Side-chain replacements in a minibinder for a turtle CARD protein

The target is a CARD domain-containing protein from Testudines.

Target sequence: VGRDIKKTRRDHLVDTLKNLTKIELKEFNSKLTDIELKEDYTHIPRGELERAECVEIATLLISHYGKAYGVEVAISVLKMSMQSLQTAPDWTLFFPSGLISTAKSIPWTRPPYEMHFVDRHREQLIQRVTLVEGVMDKLLGDVLDNEEYQTIKAERTNPMKMRKLYEFTLSWNKYCKDQLYEALKDKCKFLVKDLEEE

Starting binder: RSEAERRRERAEIEIRLLRAFYRRNQLIRRLIRRVRRLARAARSGGSDDEDARRVRDLFARVRRLDEEIDALLERLAAALAQ

Folding the sequences together gives this model.
Amino acid sequence: VGRDIKKTRRDHLVDTLKNLTKIELKEFNSKLTDIELKEDYTHIPRGELERAECVEIATLLISHYGKAYGVEVAISVLKMSMQSLQTAPDWTLFFPSGLISTAKSIPWTRPPYEMHFVDRHREQLIQRVTLVEGVMDKLLGDVLDNEEYQTIKAERTNPMKMRKLYEFTLSWNKYCKDQLYEALKDKCKFLVKDLEEE
Amino acid sequence: RSEAERRRERAEIEIRLLRAFYRRNQLIRRLIRRVRRLARAARSGGSDDEDARRVRDLFARVRRLDEEIDALLERLAAALAQ
């Protein structure tokens, strides 16, 4: 007797993973190697994940964790990797009330729908900014408080300082990001000019 | 409730979560493309009322999916605690 075979949890997992971009999949795999597991389970080796296609990742999850727990782990990692509209305030800065309105009485004088320069170039800025403390000095008192400043300063390397700074930007409005952009233009003008030409 | 029934309930919740993550990613990509198109139009001195309406709709749909995902995660946690 022939019956239509319904998609399994594994099939749905594969579809969902294939729907991720390369960057999103790398983040998924990174969190999968770091996620807290039940006692007696071990993490899938990073090298195996880096070599794996999406179907192979689903297979690795099931072979390492079993069908039920493997899907549970994948769901947990997907949730942790999910970009939240509520915790990513740059989305709310790109949708001012005037944009949602169809009235033409309010000029569209700024590009609120583009990702902010500092967000668009996050990785380049993390890797290439060298005068981090000079940038932070310009933000102190207006954008950063003393506790935040000292937390960033305590990191050992410039990239680590920049990564810590970006953790705080998750709660920033456009004004704060504009101040970071202006500080970068003042302290790192050639880097900023280079990134703006891209 | 039988063990088989509990396993079926968990599997159904998990499938709904996986589908919701899939749909969310699709909506986010459409949202980003529309936002970028609006930004390009604004730089050229134009506007695109259709893209503005679609951005608002897509944003609302993603919010509703996030609520559904959270509710399904609560249900899954309850089902796993049994």

All the structures and binding effects we discuss are computed predictions, and none is an experimental measurement.

We begin with Glu14Tyr+Leu38Ser, both in the binder's first helix. Glu14 forms a salt bridge with target Arg9 and touches Val71 and Ile75, while Leu38 only grazes target Leu99. Predicted affinity decreases sharply. In a shifted binder, Tyr14 adds contact with target Ala68 and hydrogen-bonds to Glu72, and Ser38 finds no lasting partner. Losing the charge pair with Arg9 may outweigh those gains, though either replacement could be responsible. The starting sequence remains our working design.

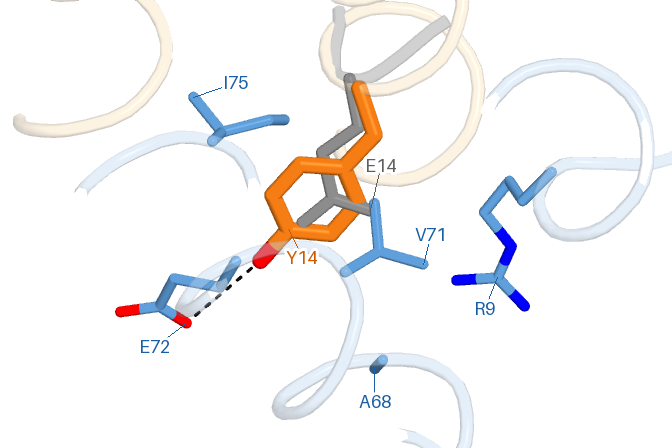
Glu14Tyr near target Arg9, Glu72 and Ile75, with the old side chain gray, the new one orange and target residues blue. Here and below, any dashes link polar atoms that lie close in one sampled model; the discussion ignores those that don't recur across predictions.

Glu14Lys+Arg24Ser changes the same glutamate along with binder Arg24, which lies against target Met82 and hydrogen-bonds to the backbone of Gln83. This is a much poorer predicted binder. It has no reliable placement on the target, but we can suspect that lysine's positive charge repels target Arg9 and that serine is too short to reach the Gln83 backbone.

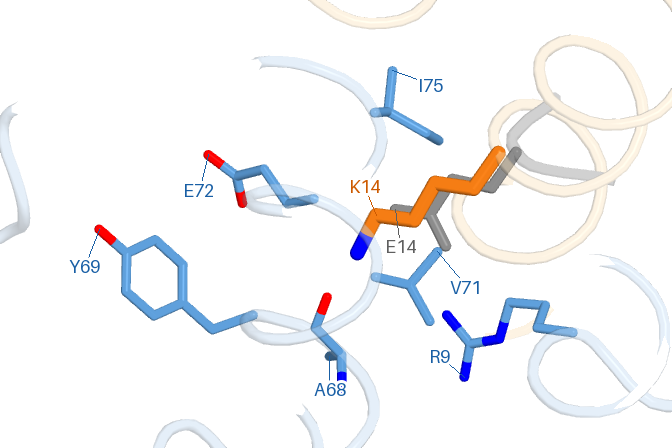
Glu14Lys laid onto the earlier pose, beside target Arg9, Val71 and Glu72.

Now consider Tyr22Ile+Leu38Ala. In the first helix, Tyr22 touches target Asp15 and Asn19, with a backbone hydrogen bond to the latter, and Leu38 has its faint contact with target Leu99. Predicted affinity increases, and this becomes the working design. Ile22 keeps both neighbors and adds target Thr16, Ala38 meets target Phe94, and binder Asn25 gains a hydrogen bond to target Asn19. The smaller side chains may let the helix settle more snugly, although we cannot divide the credit.

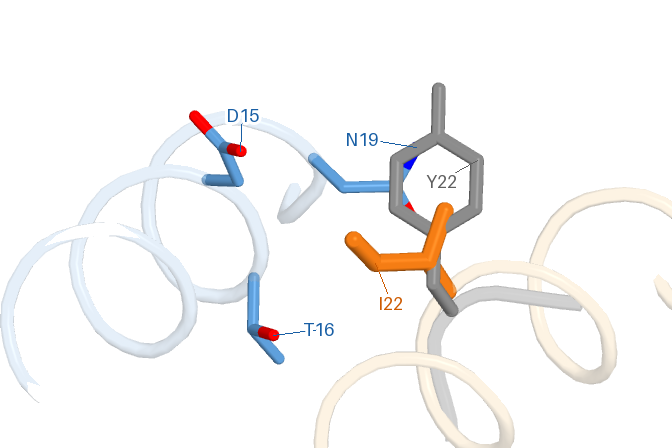
Tyr22Ile with target Asp15, Thr16 and Asn19.

In Arg24Phe+Ala39Leu, we replace the arginine that reaches target Met82 and Gln83, plus a first-helix alanine touching target Asp90. The result is a far poorer predicted binder. Phe24 retains Met82 but cannot donate the hydrogen bond, and Leu39 meets target Phe94. The binder moves, its Asn25 loses target Asn19, and its Phe59 and Val62 leave target Leu85. The extra nonpolar bulk probably unseats contacts on both helices.

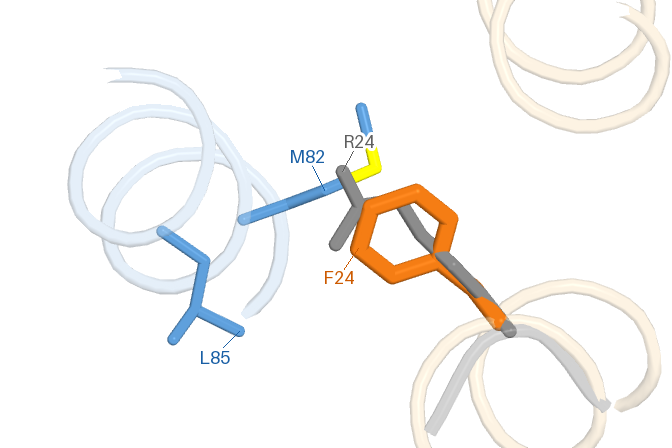
Arg24Phe beside target Met82 and Leu85.

Leu18Trp+Ala71Thr involves one residue from each helix. Leu18 nestles among target His12, Leu13, Thr16 and Ile75, with a backbone hydrogen bond to Thr16, whereas binder Ala71 has no consistent contact. Predicted affinity decreases greatly. No dependable bound arrangement emerges, and a reasonable guess is that tryptophan is the wrong shape for a hollow that accommodates leucine.

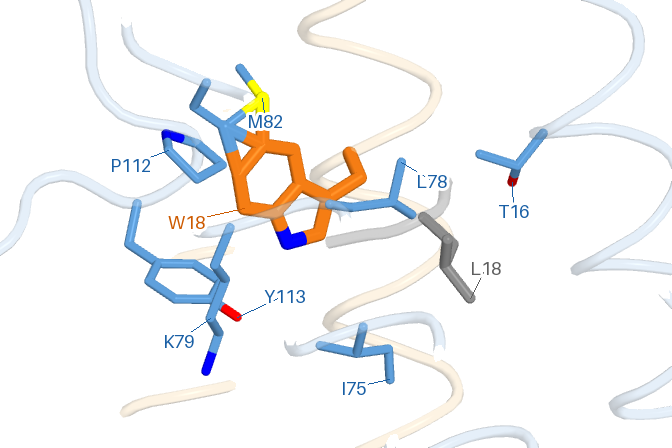
Leu18Trp with target Thr16, Ile75 and Leu78.

We move to the second helix for Arg63Ala+Asp66Glu, where the old residues just brush target Leu85 and Met82, respectively. This mutant is a poorer predicted binder. The binder slides, leaving Ala63 without a partner and Glu66 faintly touching target Gln86. Such marginal contacts do not explain the loss.

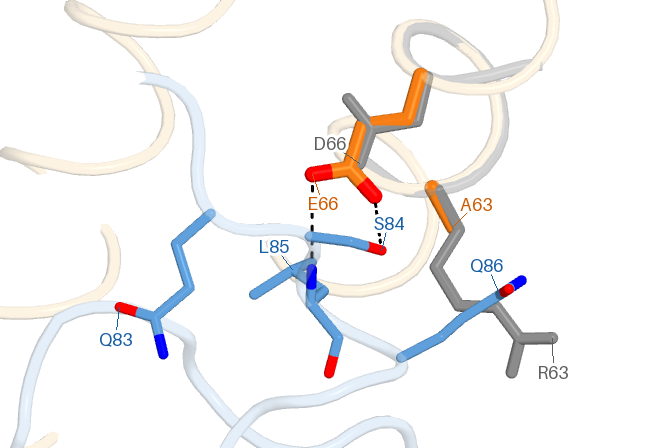
Arg63Ala+Asp66Glu near target Gln83, Leu85 and Gln86.

With Val35Ala+Ala52Val, the two helices trade a valine and an alanine. Val35 touches target Trp91 and Phe94, and Ala52 also touches Phe94. Predicted affinity is about the same, so we keep the working design. Both positions hold their partners, and Ala35 adds target Pro89. This aromatic patch seems to accept either arrangement of small nonpolar groups.

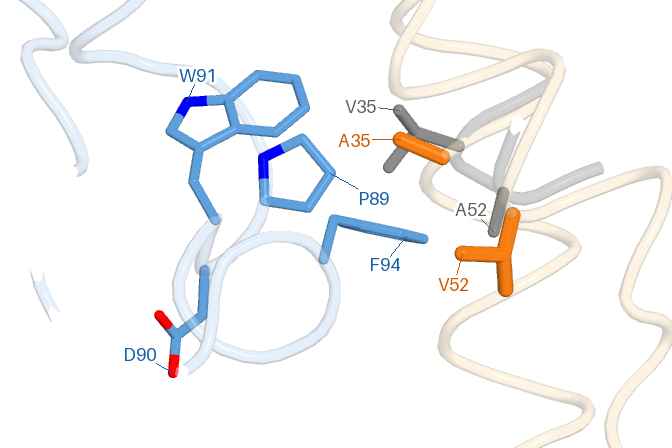
Val35Ala+Ala52Val beside target Pro89, Trp91 and Phe94.

Ala77Val+Leu80Phe alters the end of the second helix, where Ala77 has no regular partner and Leu80 rests against target Glu72. Here predicted affinity decreases. Val77 reaches target Trp108, Phe80 stays with Glu72, and binder Asp70 picks up target Ile106 as the binder repositions. The added contacts offer no clear explanation, though valine is less comfortable in a helix than alanine.

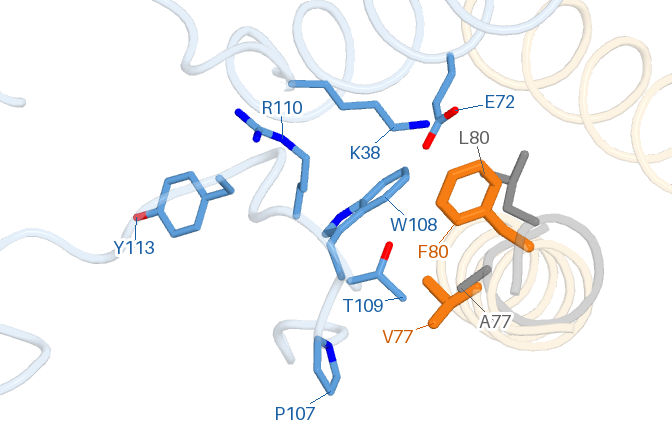
Ala77Val+Leu80Phe with target Glu72, Pro107 and Trp108.

Glu14Leu+Leu76Ile replaces the glutamate paired with target Arg9 and a second-helix leucine that skims target Ile75. We get a poorer predicted binder. Leu14 touches target Val71, Glu72 and Ile75 but lets go of Arg9, while Ile76 meets target Trp108. Binder Leu18 also loses its hydrogen bond to target Thr16, and binder Arg19 leaves target His12. Position 14 may need a polar link to Arg9 to hold this stretch in place.

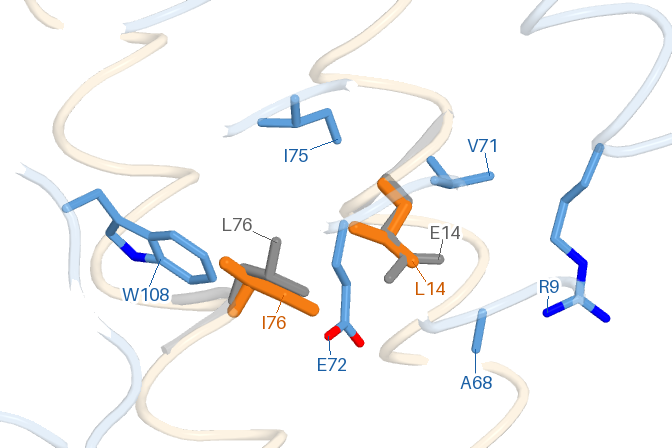
Glu14Leu+Leu76Ile among target Arg9, Glu72, Ile75 and Trp108.

Val62Ala+Arg63Ala trims two second-helix residues facing target Leu85, which the valine contacts firmly and the arginine lightly. There is little change in predicted affinity, and we do not adopt the pair. The alanines preserve that same pattern of contact, so long side chains seem unnecessary here. This also makes Asp66Glu the likelier cause of the earlier loss involving Arg63Ala.

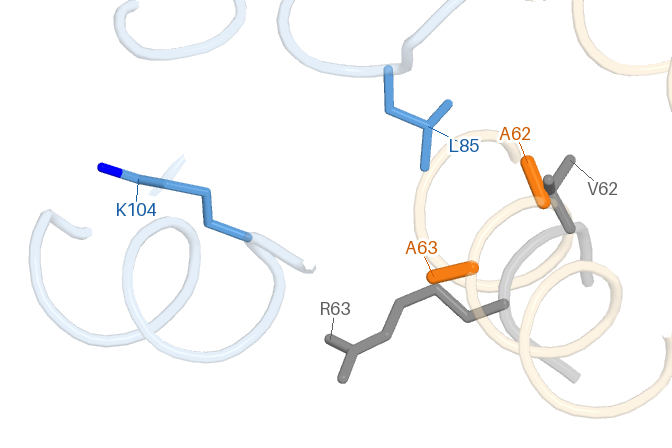
Val62Ala+Arg63Ala near target Leu85 and Lys104.

In Ala11Glu+Glu14His, both first-helix positions face target Arg9. Ala11 simply touches it, and Glu14 supplies the salt bridge while contacting target Val71 and Ile75. This mutant is a better predicted binder, and it becomes the working design. His14 hydrogen-bonds to both target Arg9 and Glu72 and contacts Ala68, Val71 and Ile75. Histidine can donate and accept hydrogen bonds, which plausibly suits a site between opposite charges, and tyrosine bonded only to Glu72. Glu11 touches Arg9 without a salt bridge, but its negative charge may also help.

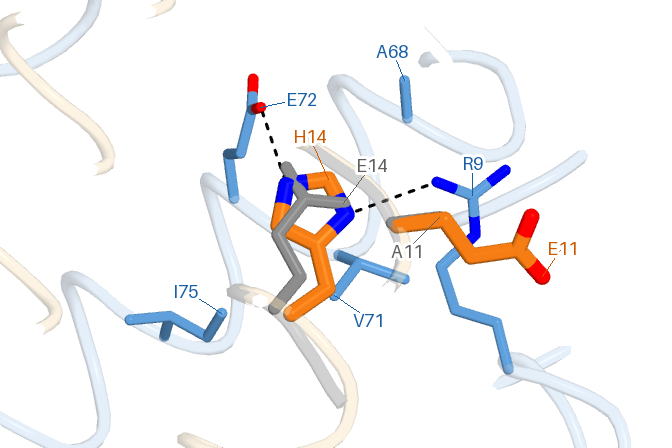
Ala11Glu+Glu14His with target Arg9, Ala68, Val71, Glu72 and Ile75.

Next comes Ala39Arg+Asp70Met. Ala39 now has no persistent contact, and Asp70, in the second helix, forms a salt bridge with target Lys79. Predicted affinity hardly moves, so the working design stands. Arg39 skims target Pro89, Asp90 and Leu93, Met70 lies against target Pro107 and Trp108, and binder Arg63 gains target Ile106. New nonpolar contact may roughly repay the lost salt bridge.

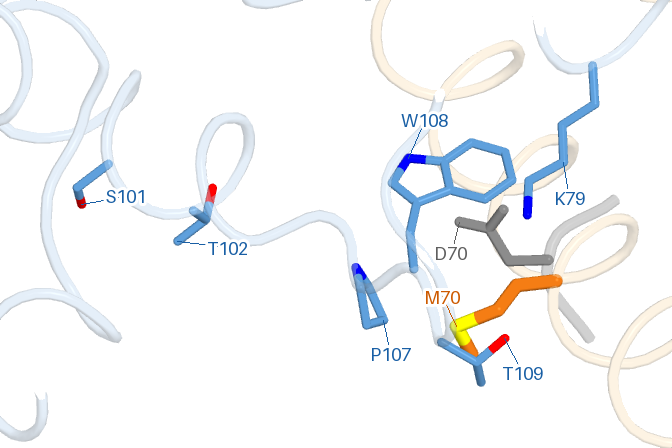
Asp70Met near target Lys79, Pro107 and Trp108.

Phe21Trp+Ala38Met enlarges two first-helix residues. Phe21 sits among target Ile75, Leu78, Lys79 and Met82, and Ala38 touches target Phe94. Predicted affinity decreases steeply. The binder adopts a different orientation, with Trp21 leaving Ile75 and Leu78 for target Pro111, Pro112 and a hydrogen bond to the Arg110 backbone, and Met38 meeting target Pro96. Either larger side chain could be incompatible with the earlier fit.

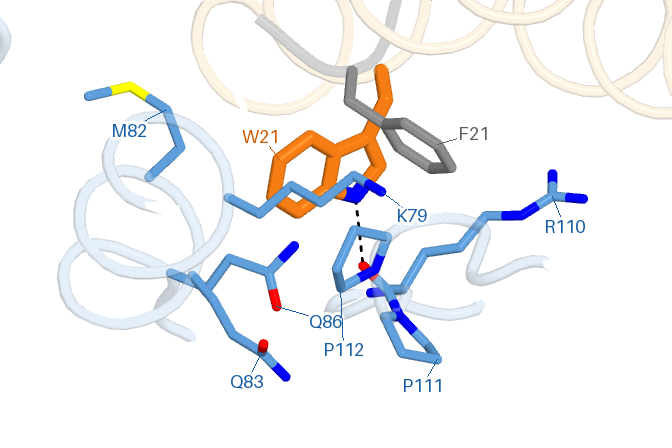
Phe21Trp with target Lys79, Met82, Arg110, Pro111 and Pro112.

For Arg19His+Phe59His, the starting points are binder Arg19, against target His12, and the second helix's Phe59, against target Leu85, Trp91, Phe95 and Leu99. The mutant is a comparable predicted binder and is not carried forward. His19 gains a hydrogen bond to target His12, while His59 keeps only Leu85. The gain may offset the loss, or that hydrophobic cluster may matter less than it appears to.

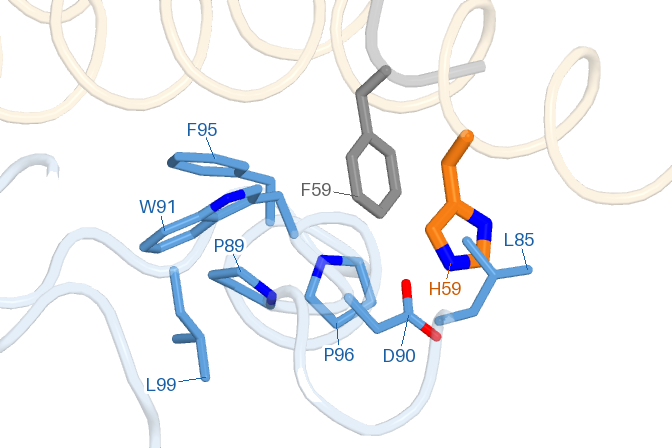
Phe59His beside target Leu85, Trp91, Phe95 and Leu99.

Leu18Lys+Phe21Ala changes residues a helical turn apart. Leu18 contacts target His12, Leu13, Thr16 and Val71, and Phe21 occupies the patch around target Leu78. This is a much poorer predicted binder. It docks differently, with Lys18 forming a salt bridge to target Glu24 and Ala21 retaining only target Met82. Burying a charge is costly and alanine fills little space, so the pair probably removes the interface's hydrophobic anchor.

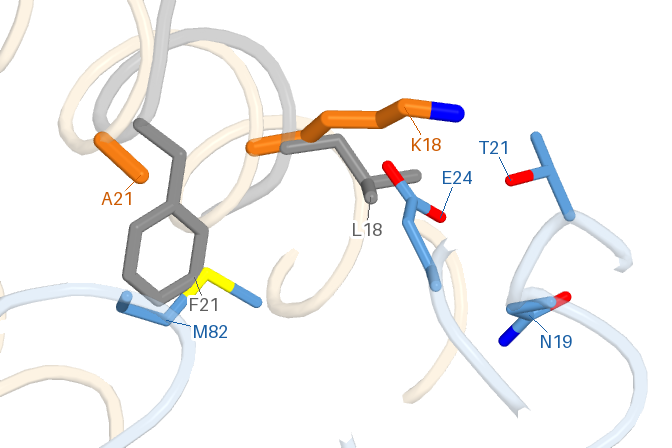
Leu18Lys+Phe21Ala near target Asn19, Glu24 and Met82.

Arg36Asp+Phe59Ile replaces a first-helix arginine hydrogen-bonded to target Ser171 and the phenylalanine beside target Leu85, Trp91, Phe95 and Leu99. Predicted affinity is essentially unchanged, and we retain the working design. Asp36 has no stable partner, Ile59 just reaches target Ile100, and binder Ala38 loses target Phe94. That so much contact can go suggests this end of the interface contributes modestly.

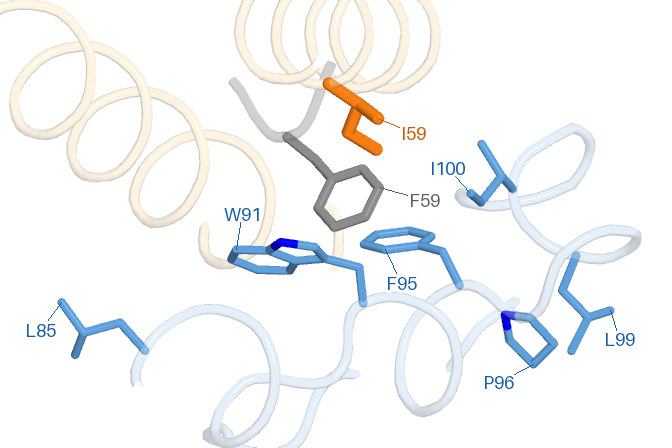
Phe59Ile with target Leu85, Trp91, Leu99 and Ile100.

In Leu18Ile+Ala77Leu, Leu18 starts in its hollow with the backbone hydrogen bond to target Thr16, and Ala77 now touches target Pro107. The decrease in predicted affinity is large. Ile18 keeps target His12, Leu13 and Thr16 but loses Val71 and the hydrogen bond, and Leu77 makes no lasting contact. Branching nearer the backbone may spoil the fit at position 18, although the bulkier residue at 77 could share the blame.

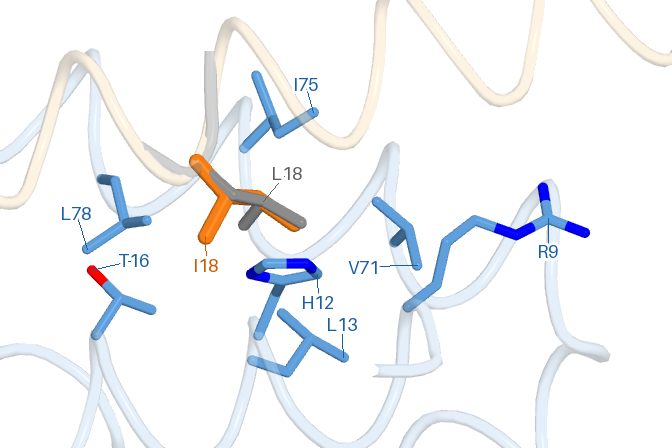
Leu18Ile among target His12, Leu13, Thr16 and Val71.

Our best design therefore carries Ala11Glu+Glu14His+Tyr22Ile+Leu38Ala. It is a far better predicted binder than the start, with a confidently modelled interface.

Final binder: RSEAERRREREEIHIRLLRAFIRRNQLIRRLIRRVRRAARAARSGGSDDEDARRVRDLFARVRRLDEEIDALLERLAAALAQ

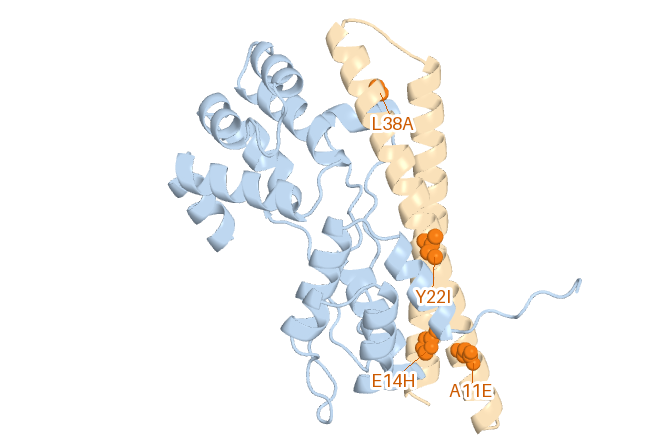
The final complex, with the target pale blue, the binder pale orange and the side chains that differ from the start as orange spheres.

What does this target want? Remembering that every replacement came in a pair, the predictions favor an interface carried by the binder's first helix. They favor leucine at 18, against target His12, Leu13 and Thr16, and phenylalanine at 21, against target Ile75, Leu78 and Met82. Position 14 does best with a polar link to target Arg9, especially a histidine that also reaches Glu72, accompanied by glutamate at 11. Compact isoleucine at 22 and alanine at 38 work well together, and arginine at 24 supplies a hydrogen bond to the target's Gln83 backbone.

The models are more forgiving at binder positions 35, 52, 59, 62 and 70. They argue against reshaping 18 or 21, removing Arg24, placing lysine, leucine or tyrosine at 14, or enlarging Ala77. Extra contacts alone do not ensure higher predicted affinity, so the favored designs are those that keep the first helix seated and match the target's polar groups around it.